The target is a DUF1330 domain-containing protein from Hyphomicrobiales.

Target sequence: MGQMGSVSAHPAPLETAGHPMNPIEITLQALDAAERALPPGQPVYMLNLLRYRAHARYEDGFDATPCSGREALHERYRPAFRRLAAGQPLVRMFSGPVLASLVGPQGERWDEAALNEYGDFATFRSIVDTETYRREAAPHRHAALEDFRLFALVKAM

Starting binder: MSALLRLILRRTAKHSYAMAKRQVQSAADFAAEFIKEHGGGEENLEEFLDALQDKFMFSDEEVDEIRKDILENGGIDATLKDLQEFVAQ

Computed backbone of the complex, before any changes:
Amino acid sequence: MGQMGSVSAHPAPLETAGHPMNPIEITLQALDAAERALPPGQPVYMLNLLRYRAHARYEDGFDATPCSGREALHERYRPAFRRLAAGQPLVRMFSGPVLASLVGPQGERWDEAALNEYGDFATFRSIVDTETYRREAAPHRHAALEDFRLFALVKAM
Amino acid sequence: MSALLRLILRRTAKHSYAMAKRQVQSAADFAAEFIKEHGGGEENLEEFLDALQDKFMFSDEEVDEIRKDILENGGIDATLKDLQEFVAQ
Repeated sequence: MGQMGSVSAHPAPLETAGHPMNPIEITLQALDAAERALPPGQPVYMLNLLRYRAHARYEDGFDATPCSGREALHERYRPAFRRLAAGQPLVRMFSGPVLASLVGPQGERWDEAALNEYGDFATFRSIVDTETYRREAAPHRHAALEDFRLFALVKAM
Repeated sequence: MSALLRLILRRTAKHSYAMAKRQVQSAADFAAEFIKEHGGGEENLEEFLDALQDKFMFSDEEVDEIRKDILENGGIDATLKDLQEFVAQ
């Protein structure tokens, strides 16, 4: 059986199956890769780019009243995140509306950007890599956002 | 020690002193700017706390601690003084 290994070569499931054009999920693979790339025990800066849905879109069977995407993020996701992040060293350094795109792929649009400082990457991971986050916070962020980018930075030397 | 300072020091206890000092400085700058724009009076306390919660992602319980301390111990101005004294040492 010389053909056993060829099935695993498809990258398509992540890109096309769940979110073909607009990835919004924080995956374990991405968390593992970031943990390897970032120095431990140093502050990490999480750069967020957000594009809101006009109407929040929840999975079938999720018990939520209708709201806008922006309401889902600010009125539902953020309070849930605050409960999970309680006592952790984080600070919103900056946030603001994105009013213009000067350089980017055609059709790329963002509504808001934010830069958040965490004590280290382990701090960030301890919040988001939990069953509680996946159950109580993540559904609101997924319902709120049509598109999302999340980059982990450190300060230059 | 103000509740705000105590909460920042608690959450940064396992990190560098420079991180703690930067976060305390960030809180001091925020409070100073708030007082400049809105005044430090009790009538503005809830607006201050809402903005502070958003900036630091404080839980509702942590906000309650800060509110109680501010109301009992000299207002937003006293908290700002306490934060400034910490970063000056």

All structures and outcomes here were computed: a prediction of the interface, rather than an experiment, decided how each candidate fared.

## Candidate 1: R22Y/E62S

Binder Arg22, on helix 2, formed a salt bridge with target Glu117, while Glu62, on helix 4, only grazed target Gly87. With both changed, the modelled interface deteriorated. Tyr22 rested against Glu117 without pairing charges, Ser62 made no steady contact, and the binder's hold on target Arg78 loosened. The lost salt bridge was a plausible cause.

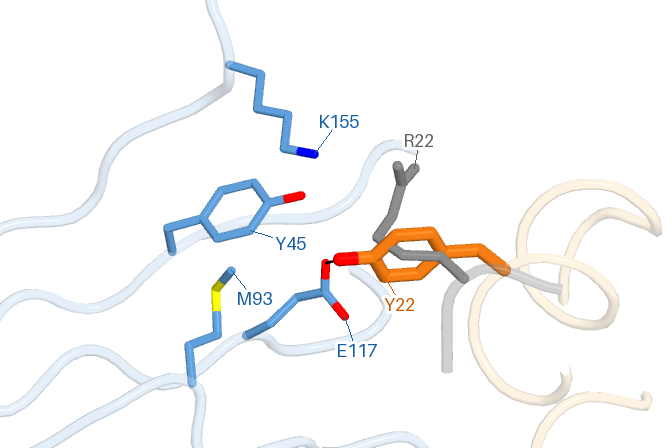
R22Y near target Tyr45, Met93, Glu117 and Lys155, with the old side chain gray, the new one orange and the target's residues blue. Here and below, any dashes link polar atoms that lie close in one sampled model; the text counts only contacts that most of the models share.

## Candidate 2: R22Y

Here the arginine paired with target Glu117 was replaced on its own. This was predicted to destabilize the complex greatly. Tyr22 again lay against Glu117, suggesting that a neutral ring could not stand in for the positive charge. E62S apparently softened the loss in candidate 1, though the contacts did not show how.

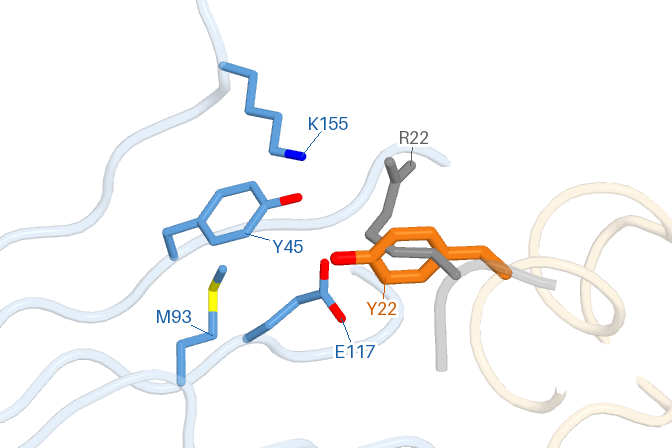
R22Y beside target Tyr45, Met93, Glu117 and Lys155.

## Candidate 3: Q23H

Binder Gln23, on helix 2, touched only target Val91. The modelled interface improved with histidine, and this candidate became the parent, the design on which further changes were made. His23 contacted target Pro89, Leu90 and Val91 and hydrogen-bonded to Glu117. Its compact, polar ring probably suited a nonpolar patch bordered by a carboxylate.

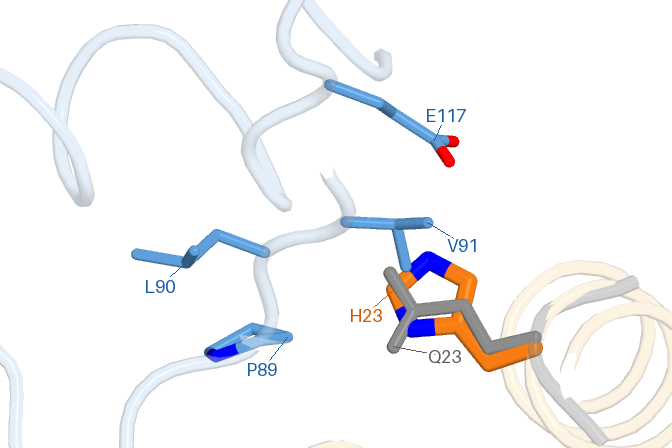
Q23H with target Pro89, Leu90, Val91 and Glu117.

## Candidate 4: F56Q/M57I

Binder Phe56, on helix 3, leaned on target Val91, and Met57, in the following loop, on target Phe81, Arg82 and Leu90. The modelled interface deteriorated sharply. Ile57 kept those partners and added Arg92, but Gln56 scarcely reached the target, and binder Lys55 slipped off Val91. That pointed to the missing ring, although neither change was isolated.

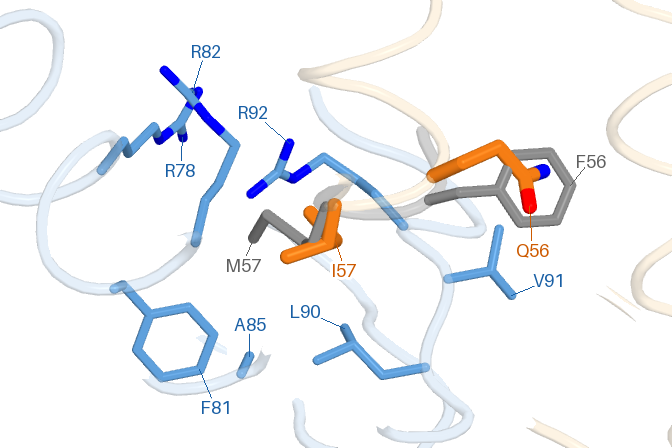
F56Q/M57I among target Phe81, Arg82, Leu90, Val91 and Arg92.

## Candidate 5: M19Q/H23W

On binder helix 2, Met19 touched target Pro43 and Gly119, while His23 spanned target Pro89 to Val91 and bonded to Glu117. Together, the changes were predicted to be strongly destabilizing. Gln19 made only glancing contacts. Trp23 retained histidine's partners, but binder Arg11 lost its hydrogen bond to the target Leu90 backbone. Reduced nonpolar packing and added bulk could both have contributed.

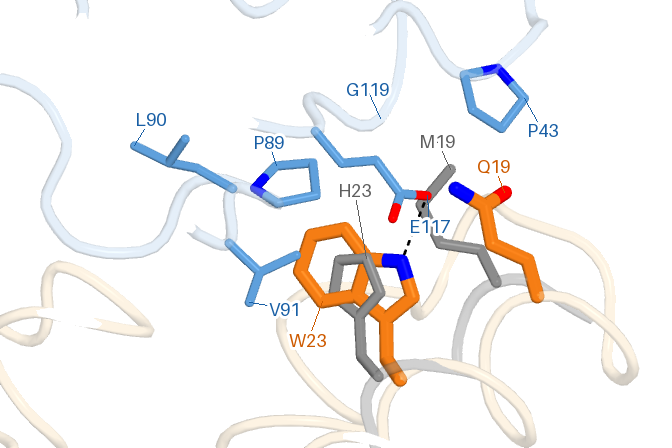
M19Q/H23W with target Pro43, Pro89, Val91, Glu117 and Gly119.

## Candidate 6: H23Y

Tyrosine replaced the binder histidine lying between target Val91 and Glu117. The modelled interface deteriorated. Tyr23 preserved the packing and the Glu117 hydrogen bond, and binder Phe58 gained a backbone bond to target Arg82, but binder Arg11 again let go of target Leu90. The larger ring may have fitted less comfortably.

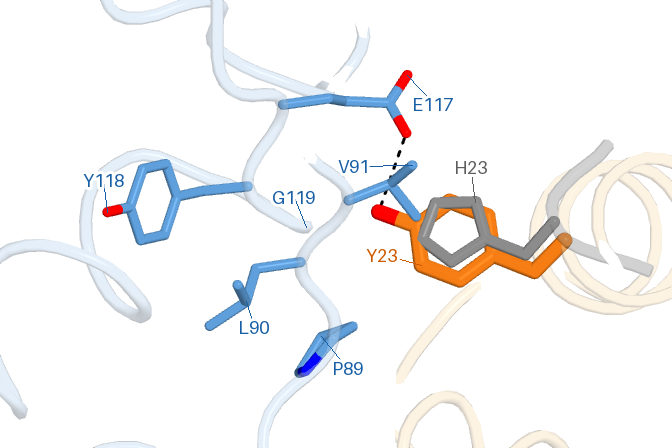
H23Y beside target Pro89, Leu90, Val91 and Glu117.

## Candidate 7: H23R

Binder His23, hydrogen-bonded to target Glu117, next became arginine. A large destabilization was predicted. Arg23 formed a salt bridge with Glu117, bonded to the target Pro89 backbone and touched Leu90 and Val91, while binder Arg11 lost its Leu90 bond. These contacts did not explain so large a drop; perhaps shape mattered more than charge here.

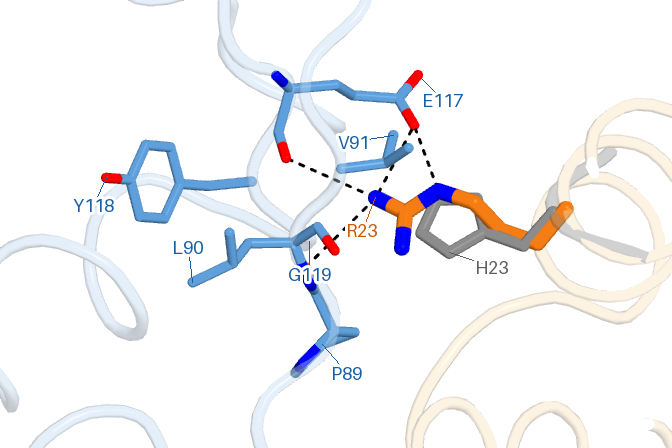
H23R near target Pro89, Leu90, Val91 and Glu117.

## Candidate 8: R11M

Binder Arg11, on helix 1, lay along target Gly87, Gln88 and Pro89 and hydrogen-bonded to the backbone of Gln88 and Leu90. With methionine, the modelled interface deteriorated severely. Met11 kept the packing but neither bond, so arginine's value probably lay in donating hydrogen bonds to backbone carbonyls, which methionine's side chain cannot do.

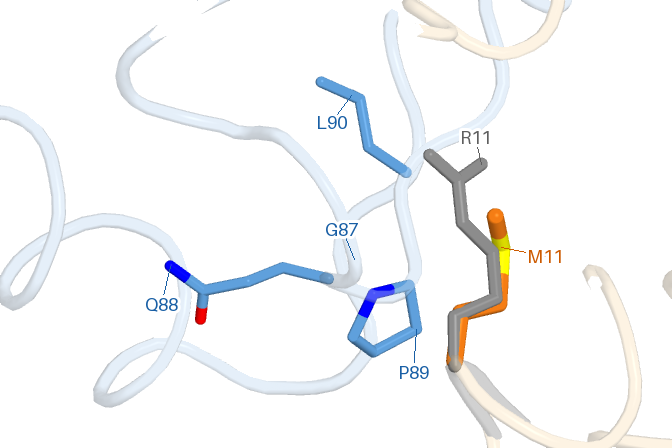
R11M along target Gly87, Gln88, Pro89 and Leu90.

## Candidate 9: H23V/D54W

Binder His23 covered target Pro89 to Val91 and bonded to Glu117; Asp54, on binder helix 3, formed salt bridges with target Arg78 and Arg92. Replacing both was predicted to destabilize the complex greatly. Val23 hardly made contact, Trp54 traded the salt bridges for packing against target Arg92 and Ser95, and binder Arg11 lost both backbone bonds. Any of these polar losses could have mattered.

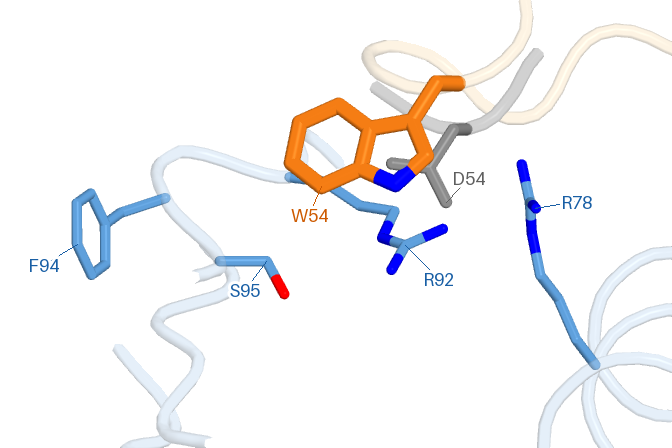
D54W with target Arg78, Arg92, Phe94 and Ser95.

## Candidate 10: F56N

Binder Phe56, which covered target Val91, was now changed alone. The modelled interface deteriorated steeply. Asn56 only brushed target Leu90 and Val91, and binder Lys55 lost its Val91 contact. A small amide was probably a poor cover for this hydrophobic surface.

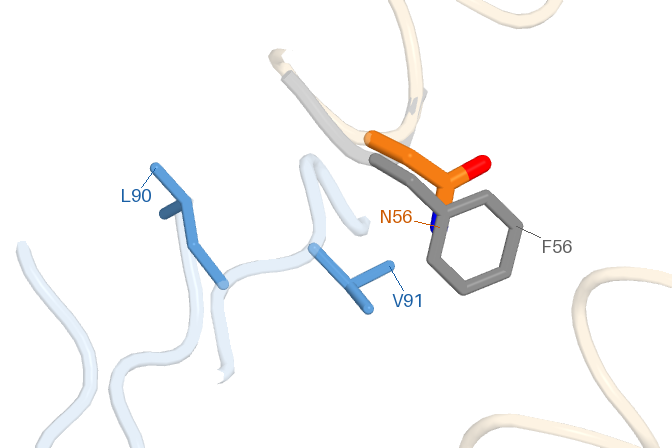
F56N opposite target Leu90 and Val91.

## Candidate 11: F56E

Glutamate took the place of the same binder ring over target Val91. The change was predicted to destabilize the complex. Glu56 skimmed target Leu90 and Val91, while binder Lys55 and Met57 lost their packing with target Val91 and Arg82, respectively. Missing hydrophobic contact again seemed responsible, though it was unclear why glutamate cost less than asparagine.

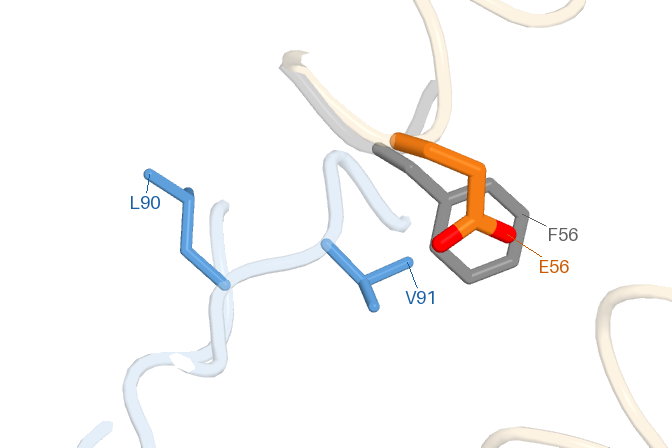
F56E beside target Leu90 and Val91.

## Candidate 12: D60E

Binder Asp60, on helix 4, made marginal contact with target Arg82. The modelled interface was essentially unchanged, and the parent was kept. Glu60 was just as marginal, suggesting that acid length mattered little at this edge.

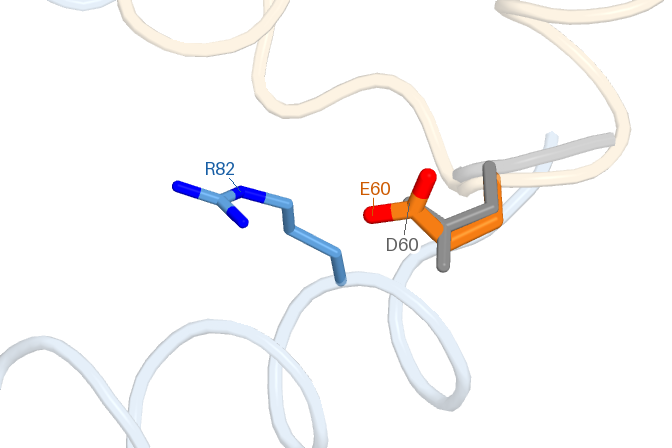
D60E near target Arg82.

## Candidate 13: T12F

Binder Thr12, on helix 1, just reached target Pro89. With phenylalanine there, the modelled interface deteriorated. Phe12 contacted target Pro89, Leu90 and Val91, but binder His23 lost Pro89 and binder Arg11 lost its Leu90 bond. The ring may have competed for surface that was already well occupied.

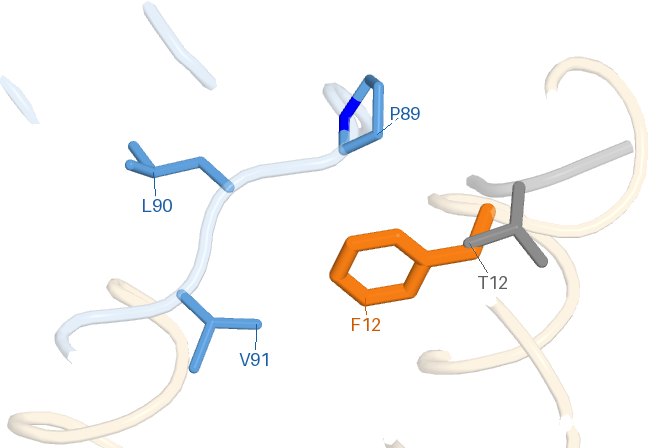
T12F with target Pro89, Leu90 and Val91.

## Candidate 14: M57I/F58L

In the binder loop after helix 3, Met57 sat against target Phe81, Arg82 and Leu90, and its neighbor Phe58 grazed Arg82. The pair of changes was predicted to stabilize the complex and entered the parent. Ile57 kept methionine's partners, and the backbones of binder Leu58 and Asp54 bonded to target Arg82 and Arg92, respectively. Better seating of the loop was plausible, though neither change could be credited alone. Binder Arg11 lost its Leu90 bond here too, so that bond appeared dispensable.

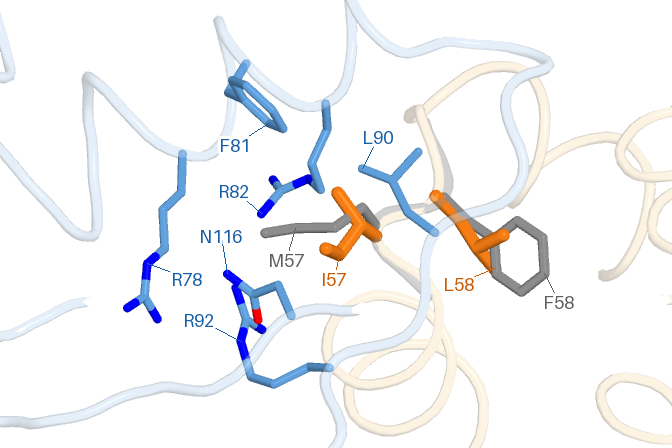
M57I/F58L among target Arg78, Phe81, Arg82, Leu90 and Arg92.

## Candidate 15: S26I

Binder Ser26, on helix 2, had no lasting contact with the target. The modelled interface improved, and the change was carried forward. Ile26 reached target Val91, while binder Lys55 stopped touching it. A branched hydrocarbon probably matched valine better than lysine's flexible chain had.

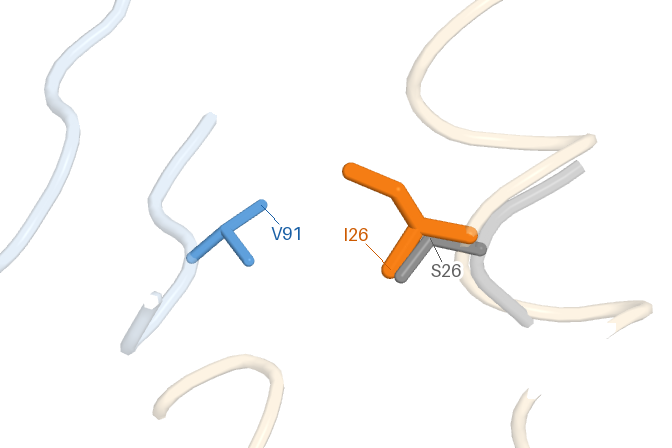
S26I next to target Val91.

## Candidate 16: F56V

Binder Phe56, still resting on target Val91, became valine. This was predicted to destabilize the complex. Val56 made only faint contact with target Leu90 and Val91, and gains elsewhere, including binder Arg11's restored Leu90 bond, did not compensate. The position seemed to need reach as well as hydrophobicity.

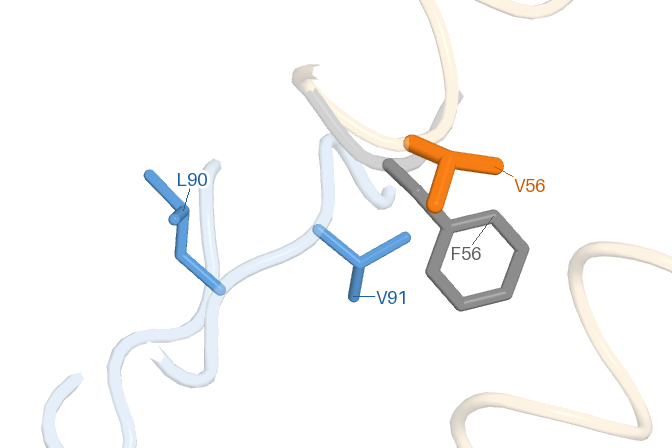
F56V facing target Leu90 and Val91.

## What the predictions favored

The best design was candidate 15, carrying Q23H/S26I/M57I/F58L. Its interface was modelled with confidence and greatly improved over the start.

Final binder: MSALLRLILRRTAKHSYAMAKRHVQIAADFAAEFIKEHGGGEENLEEFLDALQDKFILSDEEVDEIRKDILENGGIDATLKDLQEFVAQ

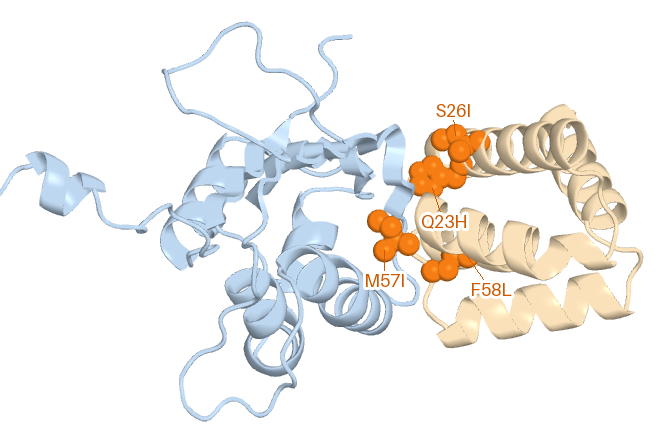
The whole final complex, with the target pale blue, the binder pale orange and the side chains that differ from the start as orange spheres.

The predictions favored well-fitted cover for target Pro89, Leu90 and Val91: a compact, hydrogen-bonding histidine at binder position 23, a nonpolar isoleucine at 26 and a large hydrophobic ring at 56. Alongside these, binder Ile57 and Leu58 were favored as a pair, near target Phe81 and Arg82.

Around that patch, they favored specific polar partners: binder Arg11 for the target Gln88 backbone, binder Arg22 for target Glu117 and, less certainly because it was never changed alone, binder Asp54 for target Arg78 and Arg92.

They disfavored swapping either binder arginine for the neutral residues tried, placing polar or smaller side chains at 56, and adding bulk at 12 or 23, even when the new residue itself made more contacts.